The surface of the thiosulfate sulfurtransferase GlpE covered by this binder consists mainly of a helix and its neighbouring loops, where aromatic and aliphatic side chains lie among polar ones. The binder was a helical minibinder of 93 residues.

Target sequence: MTQFQHIDVEQTKKMVETQTAVVVDIRDEASFCAGHIPGSLHFHNRSMQDFLQEYDEDMPLIVTCYHGISSQPAAQYFTEQGYTTVYSMDGGFTHWQTMYPEMVAQGE

Starting binder sequence: NKIPEKHKKMVELFKQLMHYQADQFPKLRKEILEALKLIIEGFERGGSAEALFIINILLDQDDEEKLEKVVKKILEGFEKGMSLEQVAEFAQQ

Modelled complex:
Amino acid sequence: MTQFQHIDVEQTKKMVETQTAVVVDIRDEASFCAGHIPGSLHFHNRSMQDFLQEYDEDMPLIVTCYHGISSQPAAQYFTEQGYTTVYSMDGGFTHWQTMYPEMVAQGE
Amino acid sequence: NKIPEKHKKMVELFKQLMHYQADQFPKLRKEILEALKLIIEGFERGGSAEALFIINILLDQDDEEKLEKVVKKILEGFEKGMSLEQVAEFAQQ
Repeated sequence: MTQFQHIDVEQTKKMVETQTAVVVDIRDEASFCAGHIPGSLHFHNRSMQDFLQEYDEDMPLIVTCYHGISSQPAAQYFTEQGYTTVYSMDGGFTHWQTMYPEMVAQGE
Repeated sequence: NKIPEKHKKMVELFKQLMHYQADQFPKLRKEILEALKLIIEGFERGGSAEALFIINILLDQDDEEKLEKVVKKILEGFEKGMSLEQVAEFAQQ
């Protein structure tokens, strides 16, 4: 069984810009709509089955929360579902917004 | 009714993180560890995604006042017999 990896906001930005990973945002809907990394998928507990059917296990995932703490067990969960490359973003969206305020999308 | 082998690493990780949170907020330690116990029990009954979601809500709290509100709502939800999914929704209200 593999384990998730850590990634920082700088490396995340590079992967987002090159479209080499999908950002999975696990925050609540209000926080997501208020601001998220552009192109992020809003993950909800009820959508796991749909997510597994929709996204290939070879797709690299970057799991993002508020502060980079809760994204760790969430990233491990995706790894245990069979995803081969899963990252937890250190610092979370809070750090992303501080570093790249111009790279924040709003809305659903 | 037991934690699947593939999820043992995830469960150990959120146990470690929740104990760390309890150490950071000693006034709420009893409530945090009670919530952890109840969430693990729900996980053992097959609610792995729902249990993870509740853990995520708790771990995202870095302010004692906010954490107190959330953890007490989680405990209230369990006391009222709510499912893991219901507890997760209740805790965000």

All structures and outcomes here were predicted by a computer model, and none was tested experimentally. Each candidate was made from, and compared with, the best design so far, called the template. Changes were always in the binder.

The first candidate carried Leu52→Asp/Phe53→Leu in helix 3 and was likely a far poorer binder than the template. Leu52 had rested against the target's Pro73, Ala74 and Tyr77, and Phe53 against its Asn45. The candidate could not be placed reliably, so its contacts were unknown. Burying a carboxylate against a nonpolar patch is costly, which may explain the loss, although the two changes were not separated.

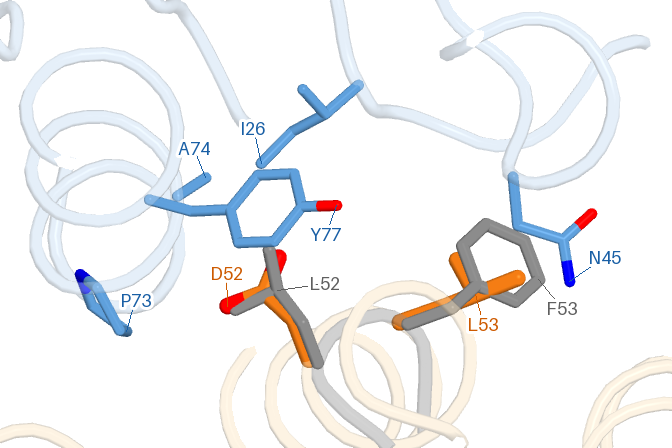
Leu52→Asp/Phe53→Leu laid onto the template's pose near target Asn45, Pro73 and Tyr77, with old side chains gray, new ones orange and target residues blue. Only one of the repeated predictions is pictured each time, with dashes for its possible hydrogen bonds; only those that persist from model to model count as bonds in the text.

For binding the target, Met10→Asn/Asn56→Arg/Leu59→Val was predicted to be detrimental. Met10, in helix 1, had lain across target Pro73, Gln76 and Tyr77. In helix 3, Asn56 had met target Ser70, and Leu59 target Ile69 and Ser70. No dependable pose emerged. Shortening two nonpolar side chains could have removed packing, and the long, charged arginine could have crowded the interface.

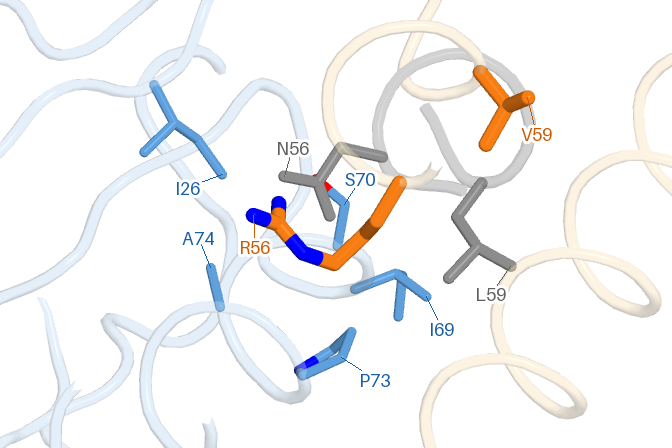
Asn56→Arg/Leu59→Val beside target Ile69, Ser70 and Pro73.

Introduced into the template, Ala49→Asp produced a large loss in predicted binding. Ala49, in helix 3, had only grazed target Asn45 and Tyr77, yet the model found no convincing pose with aspartate there. A residue with little contact can still sit where a larger, charged group is hard to accommodate, as seemed to be the case here.

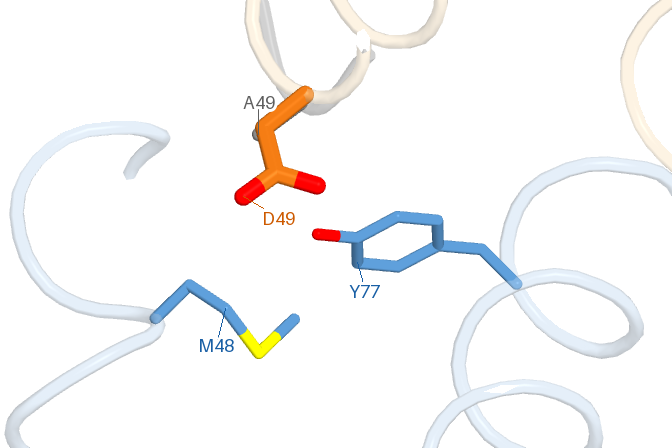
Ala49→Asp laid onto the template's pose near target Met48 and Tyr77.

With Phe53→His swapped in, the design was expected to bind much like the template, which was retained. Phenylalanine had leaned on target Asn45, while histidine only brushed His44 and Asn45. Elsewhere, the binder's His7 and Met10 lost hydrogen bonds to target Glu80, while its Met10 and Leu13 gained packing. In this pose, position 53 faced a polar edge, where a hydrophobic ring apparently offered little advantage.

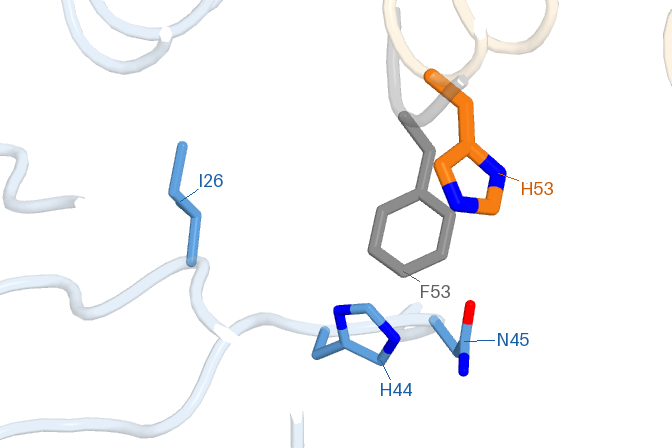
Phe53→His beside target Ile26, His44 and Asn45.

Lys6→Ala/Gln92→Asn likely made a much poorer binder than the template. Lys6, in helix 1, had made glancing contact with target Glu80 and Gln81, as had Gln92, in helix 5, with target Asp28. The candidate's placement was uncertain. Removing a positive charge near a glutamate might have mattered, but such slight contacts did not explain so large a loss.

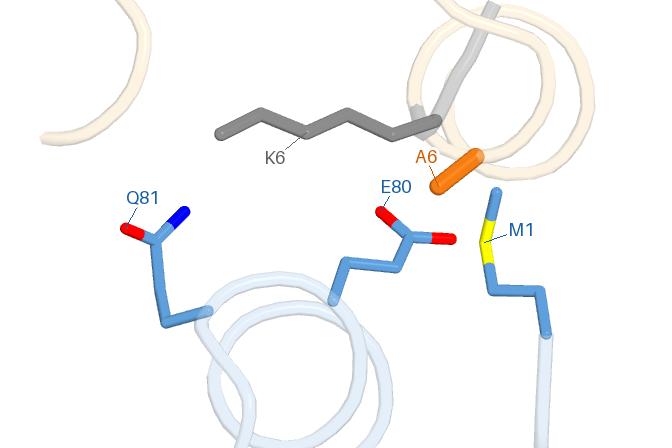
Lys6→Ala laid onto the template's pose near target Glu80 and Gln81.

In terms of computed binding, Leu59→Ser was detrimental. The leucine had covered target Ile69 and Ser70, and with serine no trustworthy pose was found. A small hydroxyl side chain probably could not replace the hydrophobic contact between leucine and isoleucine.

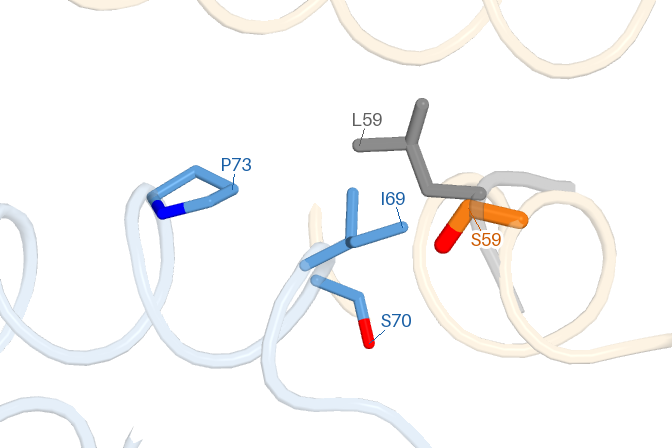
Leu59→Ser beside target Ile69, Ser70 and Pro73.

Placed in the template, Leu17→Phe/Ala49→Trp produced a large gain in predicted binding, and this candidate became the template. In helix 1, Leu17 had contacted target Ile69 and Pro73, whereas Phe17 lay on Ile69 and Ser70. Trp49 settled against target Tyr77, which alanine had hardly reached.

The whole pose shifted as well. The binder's Tyr20 gained target His67 and Ile69, and its Phe53 now sat among target Phe43, Met48, Ala74, Tyr77 and Phe78, while hydrogen bonds to target Glu80 were lost. Better burial of nonpolar surface plausibly outweighed those bonds, though neither change could be credited alone.

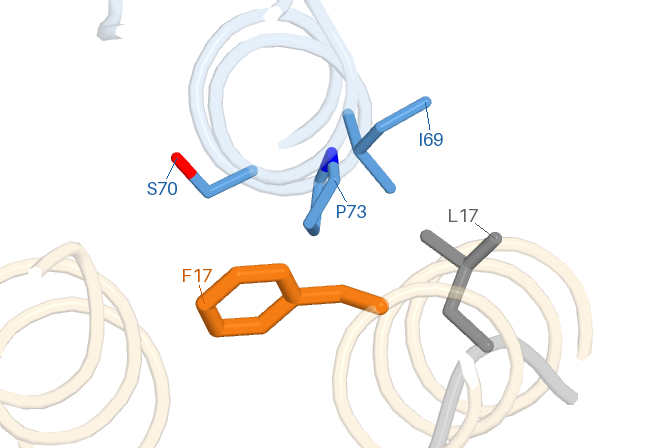
Leu17→Phe beside target Ile69, Ser70 and Pro73.

Swapping in Leu13→Tyr left modelled binding about equal to the template's, and the change was not kept. Tyrosine preserved this helix 1 position's contacts with target Phe4, Gln72 and Pro73, reached Gln76 and hydrogen bonded to Gln3. Other hydrogen bonds appeared nearby, while the binder's Tyr20 lost target His67. The added bonds may have been worth little because exposed polar groups bond just as readily to water.

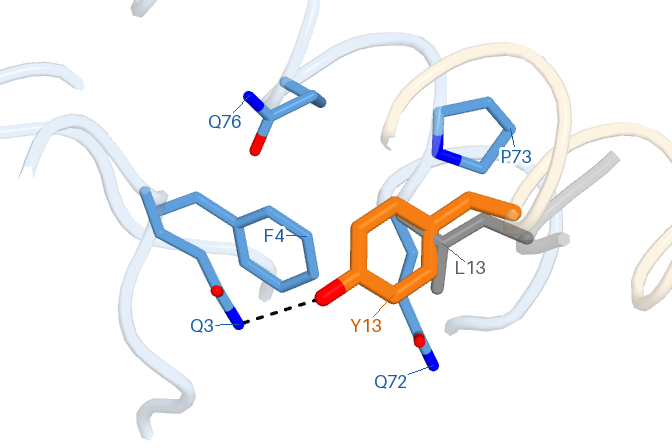
Leu13→Tyr beside target Gln3, Phe4, Gln72, Pro73 and Gln76.

The candidate with Leu13→Gln/Phe14→Tyr was likely a far poorer binder than the template. Gln13 met the same target residues as leucine, and Tyr14, like phenylalanine, only skimmed target Pro73. The binder's Ile57 lost contact with target Ile26. Both changes added polarity to helix 1 and may have disturbed its seating, but the contacts accounted for little of the drop.

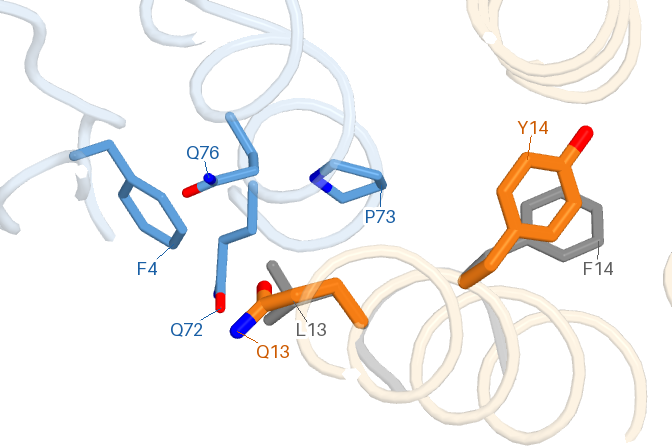
Leu13→Gln/Phe14→Tyr beside target Phe4, Gln72 and Pro73.

As far as predicted binding went, Leu13→Gly/Trp49→Ala/Phe53→Leu was beneficial, and all three changes passed into the new template. Gly13 kept only a faint contact with target Pro73, and Ala49 still met target Tyr77. Leu53 held target Phe43, Ala74 and Tyr77 but gave up Met48 and Phe78. Meanwhile, the binder's His7 and Lys9 gained hydrogen bonds to target Glu80 and Gln3, respectively. Smaller side chains may have let the helices settle more favorably, but a gain for a group does not show that every member helped.

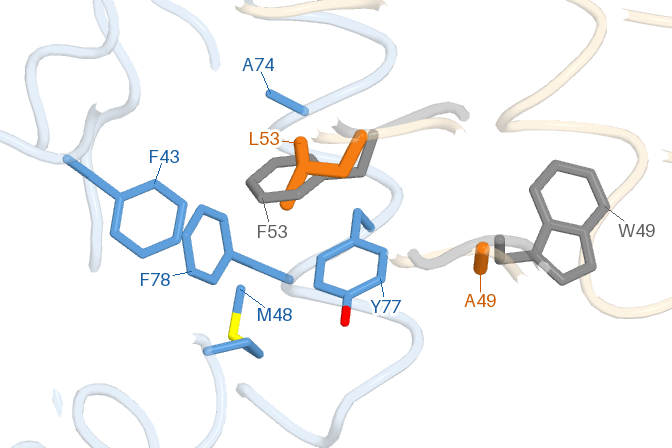
Trp49→Ala/Phe53→Leu beside target Phe43, Met48, Tyr77 and Phe78.

Introducing Met10→His/Phe17→Gly caused a large loss in computed binding. Met10 had spanned target Pro73, Gln76 and Tyr77, and Phe17 had covered target Ile69 and Ser70. The model no longer settled on a pose. Helix 1 had probably lost two hydrophobic supports at once, one to a polar ring and the other to a residue with no side chain.

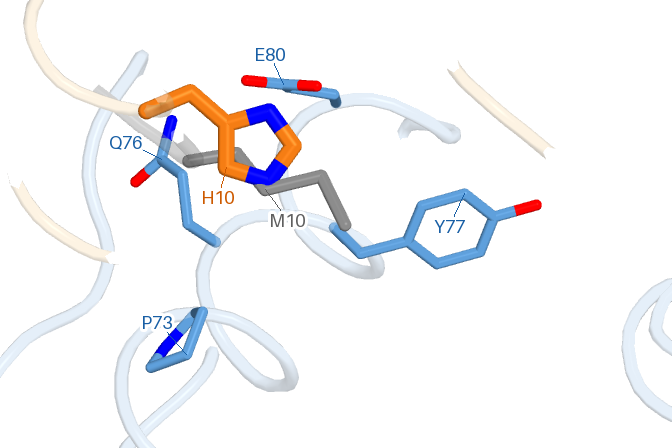
Met10→His laid onto the template's pose near target Pro73, Gln76 and Tyr77.

With Asn56→Tyr/Asp62→Ser, the design ended up a much weaker binder in the prediction. Asn56 had touched target Pro73 and hydrogen bonded to the backbone of Ser70. Asp62, in a binder loop, had lain against target Tyr66 and His67, hydrogen bonding to the histidine. No reliable pose was obtained. Tyrosine was perhaps too bulky for the asparagine's place, and serine too short to stand in for aspartate.

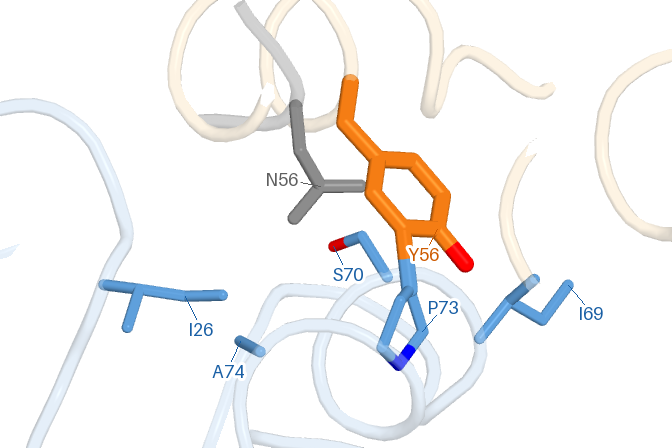
Asn56→Tyr beside target Ile69, Ser70, Pro73 and Ala74.

Leu53→Phe likely made a better binder than the template and was carried forward. The ring kept leucine's contacts with target Phe43, Ala74 and Tyr77 and recovered Met48 and Phe78. As a single change, it suggested that filling this aromatic pocket more completely helped. Histidine had matched phenylalanine earlier, but that was before the pose shifted, when the position faced target Asn45.

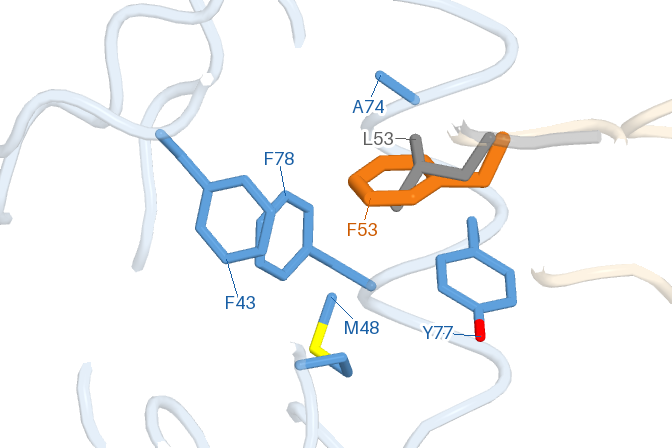
Leu53→Phe among target Phe43, Met48, Ala74, Tyr77 and Phe78.

For modelled binding, Lys6→Glu/Met10→Phe was neutral, so the template stayed. Glu6, like lysine, scarcely touched target Glu80. Phe10 kept target Pro73 and Tyr77 but not Gln76, and the binder's Tyr20 and Asp62 lost target His67. Another nonpolar side chain seemed acceptable at position 10, and the tolerated charge reversal argued against any strict need for a positive charge at position 6.

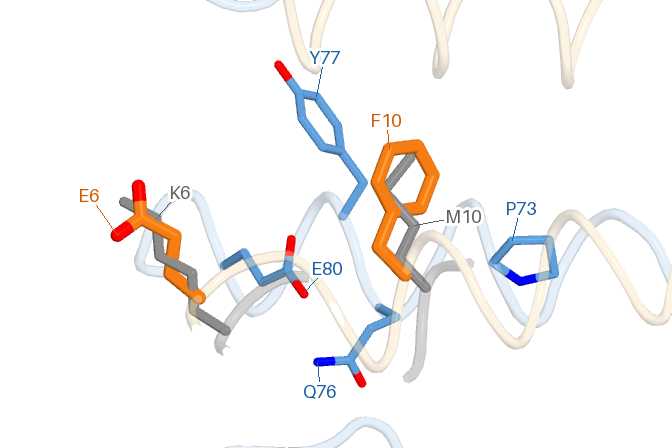
Lys6→Glu/Met10→Phe beside target Pro73, Gln76, Tyr77 and Glu80.

Brought into the template, Phe14→Met/Tyr20→Glu produced a steep loss in expected binding. Met14 made firmer contact with target Pro73 than phenylalanine had. Farther along helix 1, Glu20 kept target Ile69 but lost His67, against which the binder's Asp62 also stopped packing. Trading an aromatic ring for a charge beside an isoleucine was a plausible cause, though Phe14 might also have supported the binder's own fold.

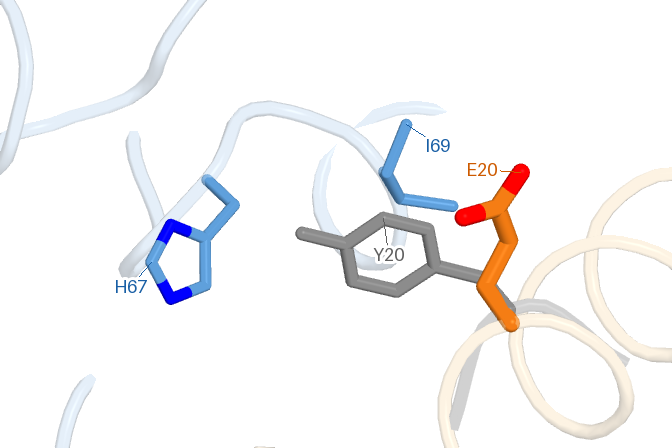
Tyr20→Glu beside target His67 and Ile69.

Once Met10→Phe/Ala49→Gln/Phe53→Ile was swapped in, the binder was predicted to be far weaker. Met10 and Ala49 had both adjoined target Tyr77, and Phe53 had filled the aromatic pocket. The candidate had no well-defined placement. Since Phe10 had been tolerated in another pairing, suspicion fell more on the longer, polar glutamine and on the branched isoleucine, which lacks the ring's reach.

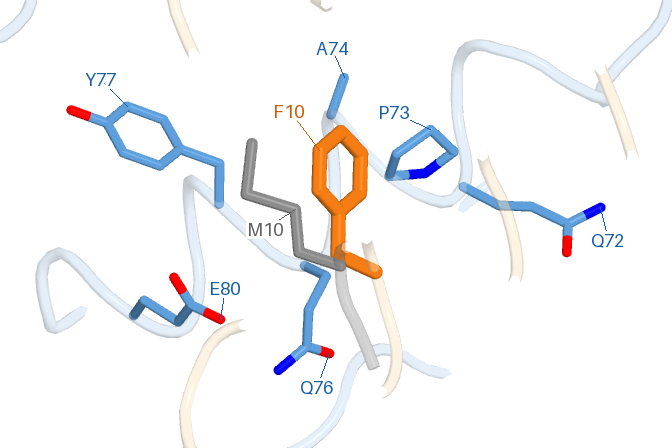
Met10→Phe laid onto the template's pose near target Pro73, Gln76 and Tyr77.

Lys6→Ser/Asp60→Lys/Lys72→Glu likely gave a far poorer binder than the template. The binder's loop residue Asp60 had nestled against target Tyr66 and hydrogen bonded to Ser70. Its Lys6 had been peripheral, and its Lys72, in helix 4, had made no lasting target contact. The new pose was uncertain. Lysine cannot accept a hydrogen bond as aspartate does, which made position 60 the likeliest cause, though it was never changed alone.

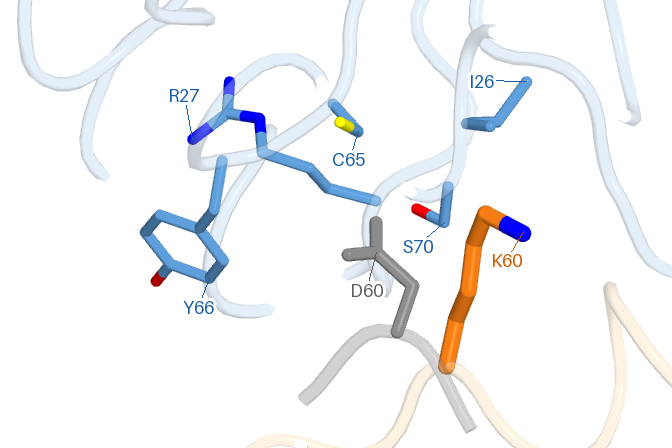
Asp60→Lys beside target Arg27, Tyr66 and Ser70.

The best design overall was the template obtained with Leu53→Phe, predicted to bind far better than the start. Because positions 49 and 53 had returned to their original residues, it differed from the start only by Leu13→Gly/Leu17→Phe.

Final binder sequence: NKIPEKHKKMVEGFKQFMHYQADQFPKLRKEILEALKLIIEGFERGGSAEALFIINILLDQDDEEKLEKVVKKILEGFEKGMSLEQVAEFAQQ

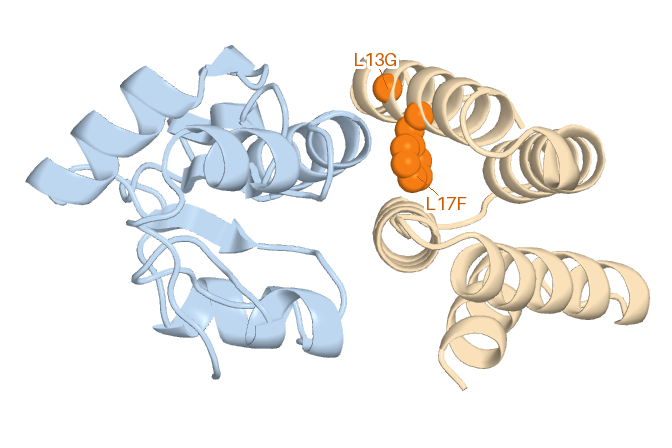
The final complex, with the target pale blue, the binder pale orange and the changes Leu13→Gly/Leu17→Phe marked by orange spheres.

The predictions favored a hydrophobic centre supplied by the binder's helices 1 and 3. Phenylalanine suited position 53 better than leucine once it faced the target pocket of Phe43, Met48, Ala74, Tyr77 and Phe78. The better designs laid aromatic rings at positions 17 and 20 over target Ile69, with a nonpolar residue at 10 across target Pro73 and Tyr77. Alanine sufficed at 49, and 13 needed no side chain. Around this centre, they kept the binder's short polar Asn56, Asp60 and Asp62 for hydrogen bonds to target Ser70 and His67.

Single changes in the starting pose argued against aspartate at binder position 49 and serine at 59. Combined changes argued, less certainly, against negative charge at 20 or 52, polar residues at 10, removing the ring at 17, and long or bulky replacements at 56 and 60.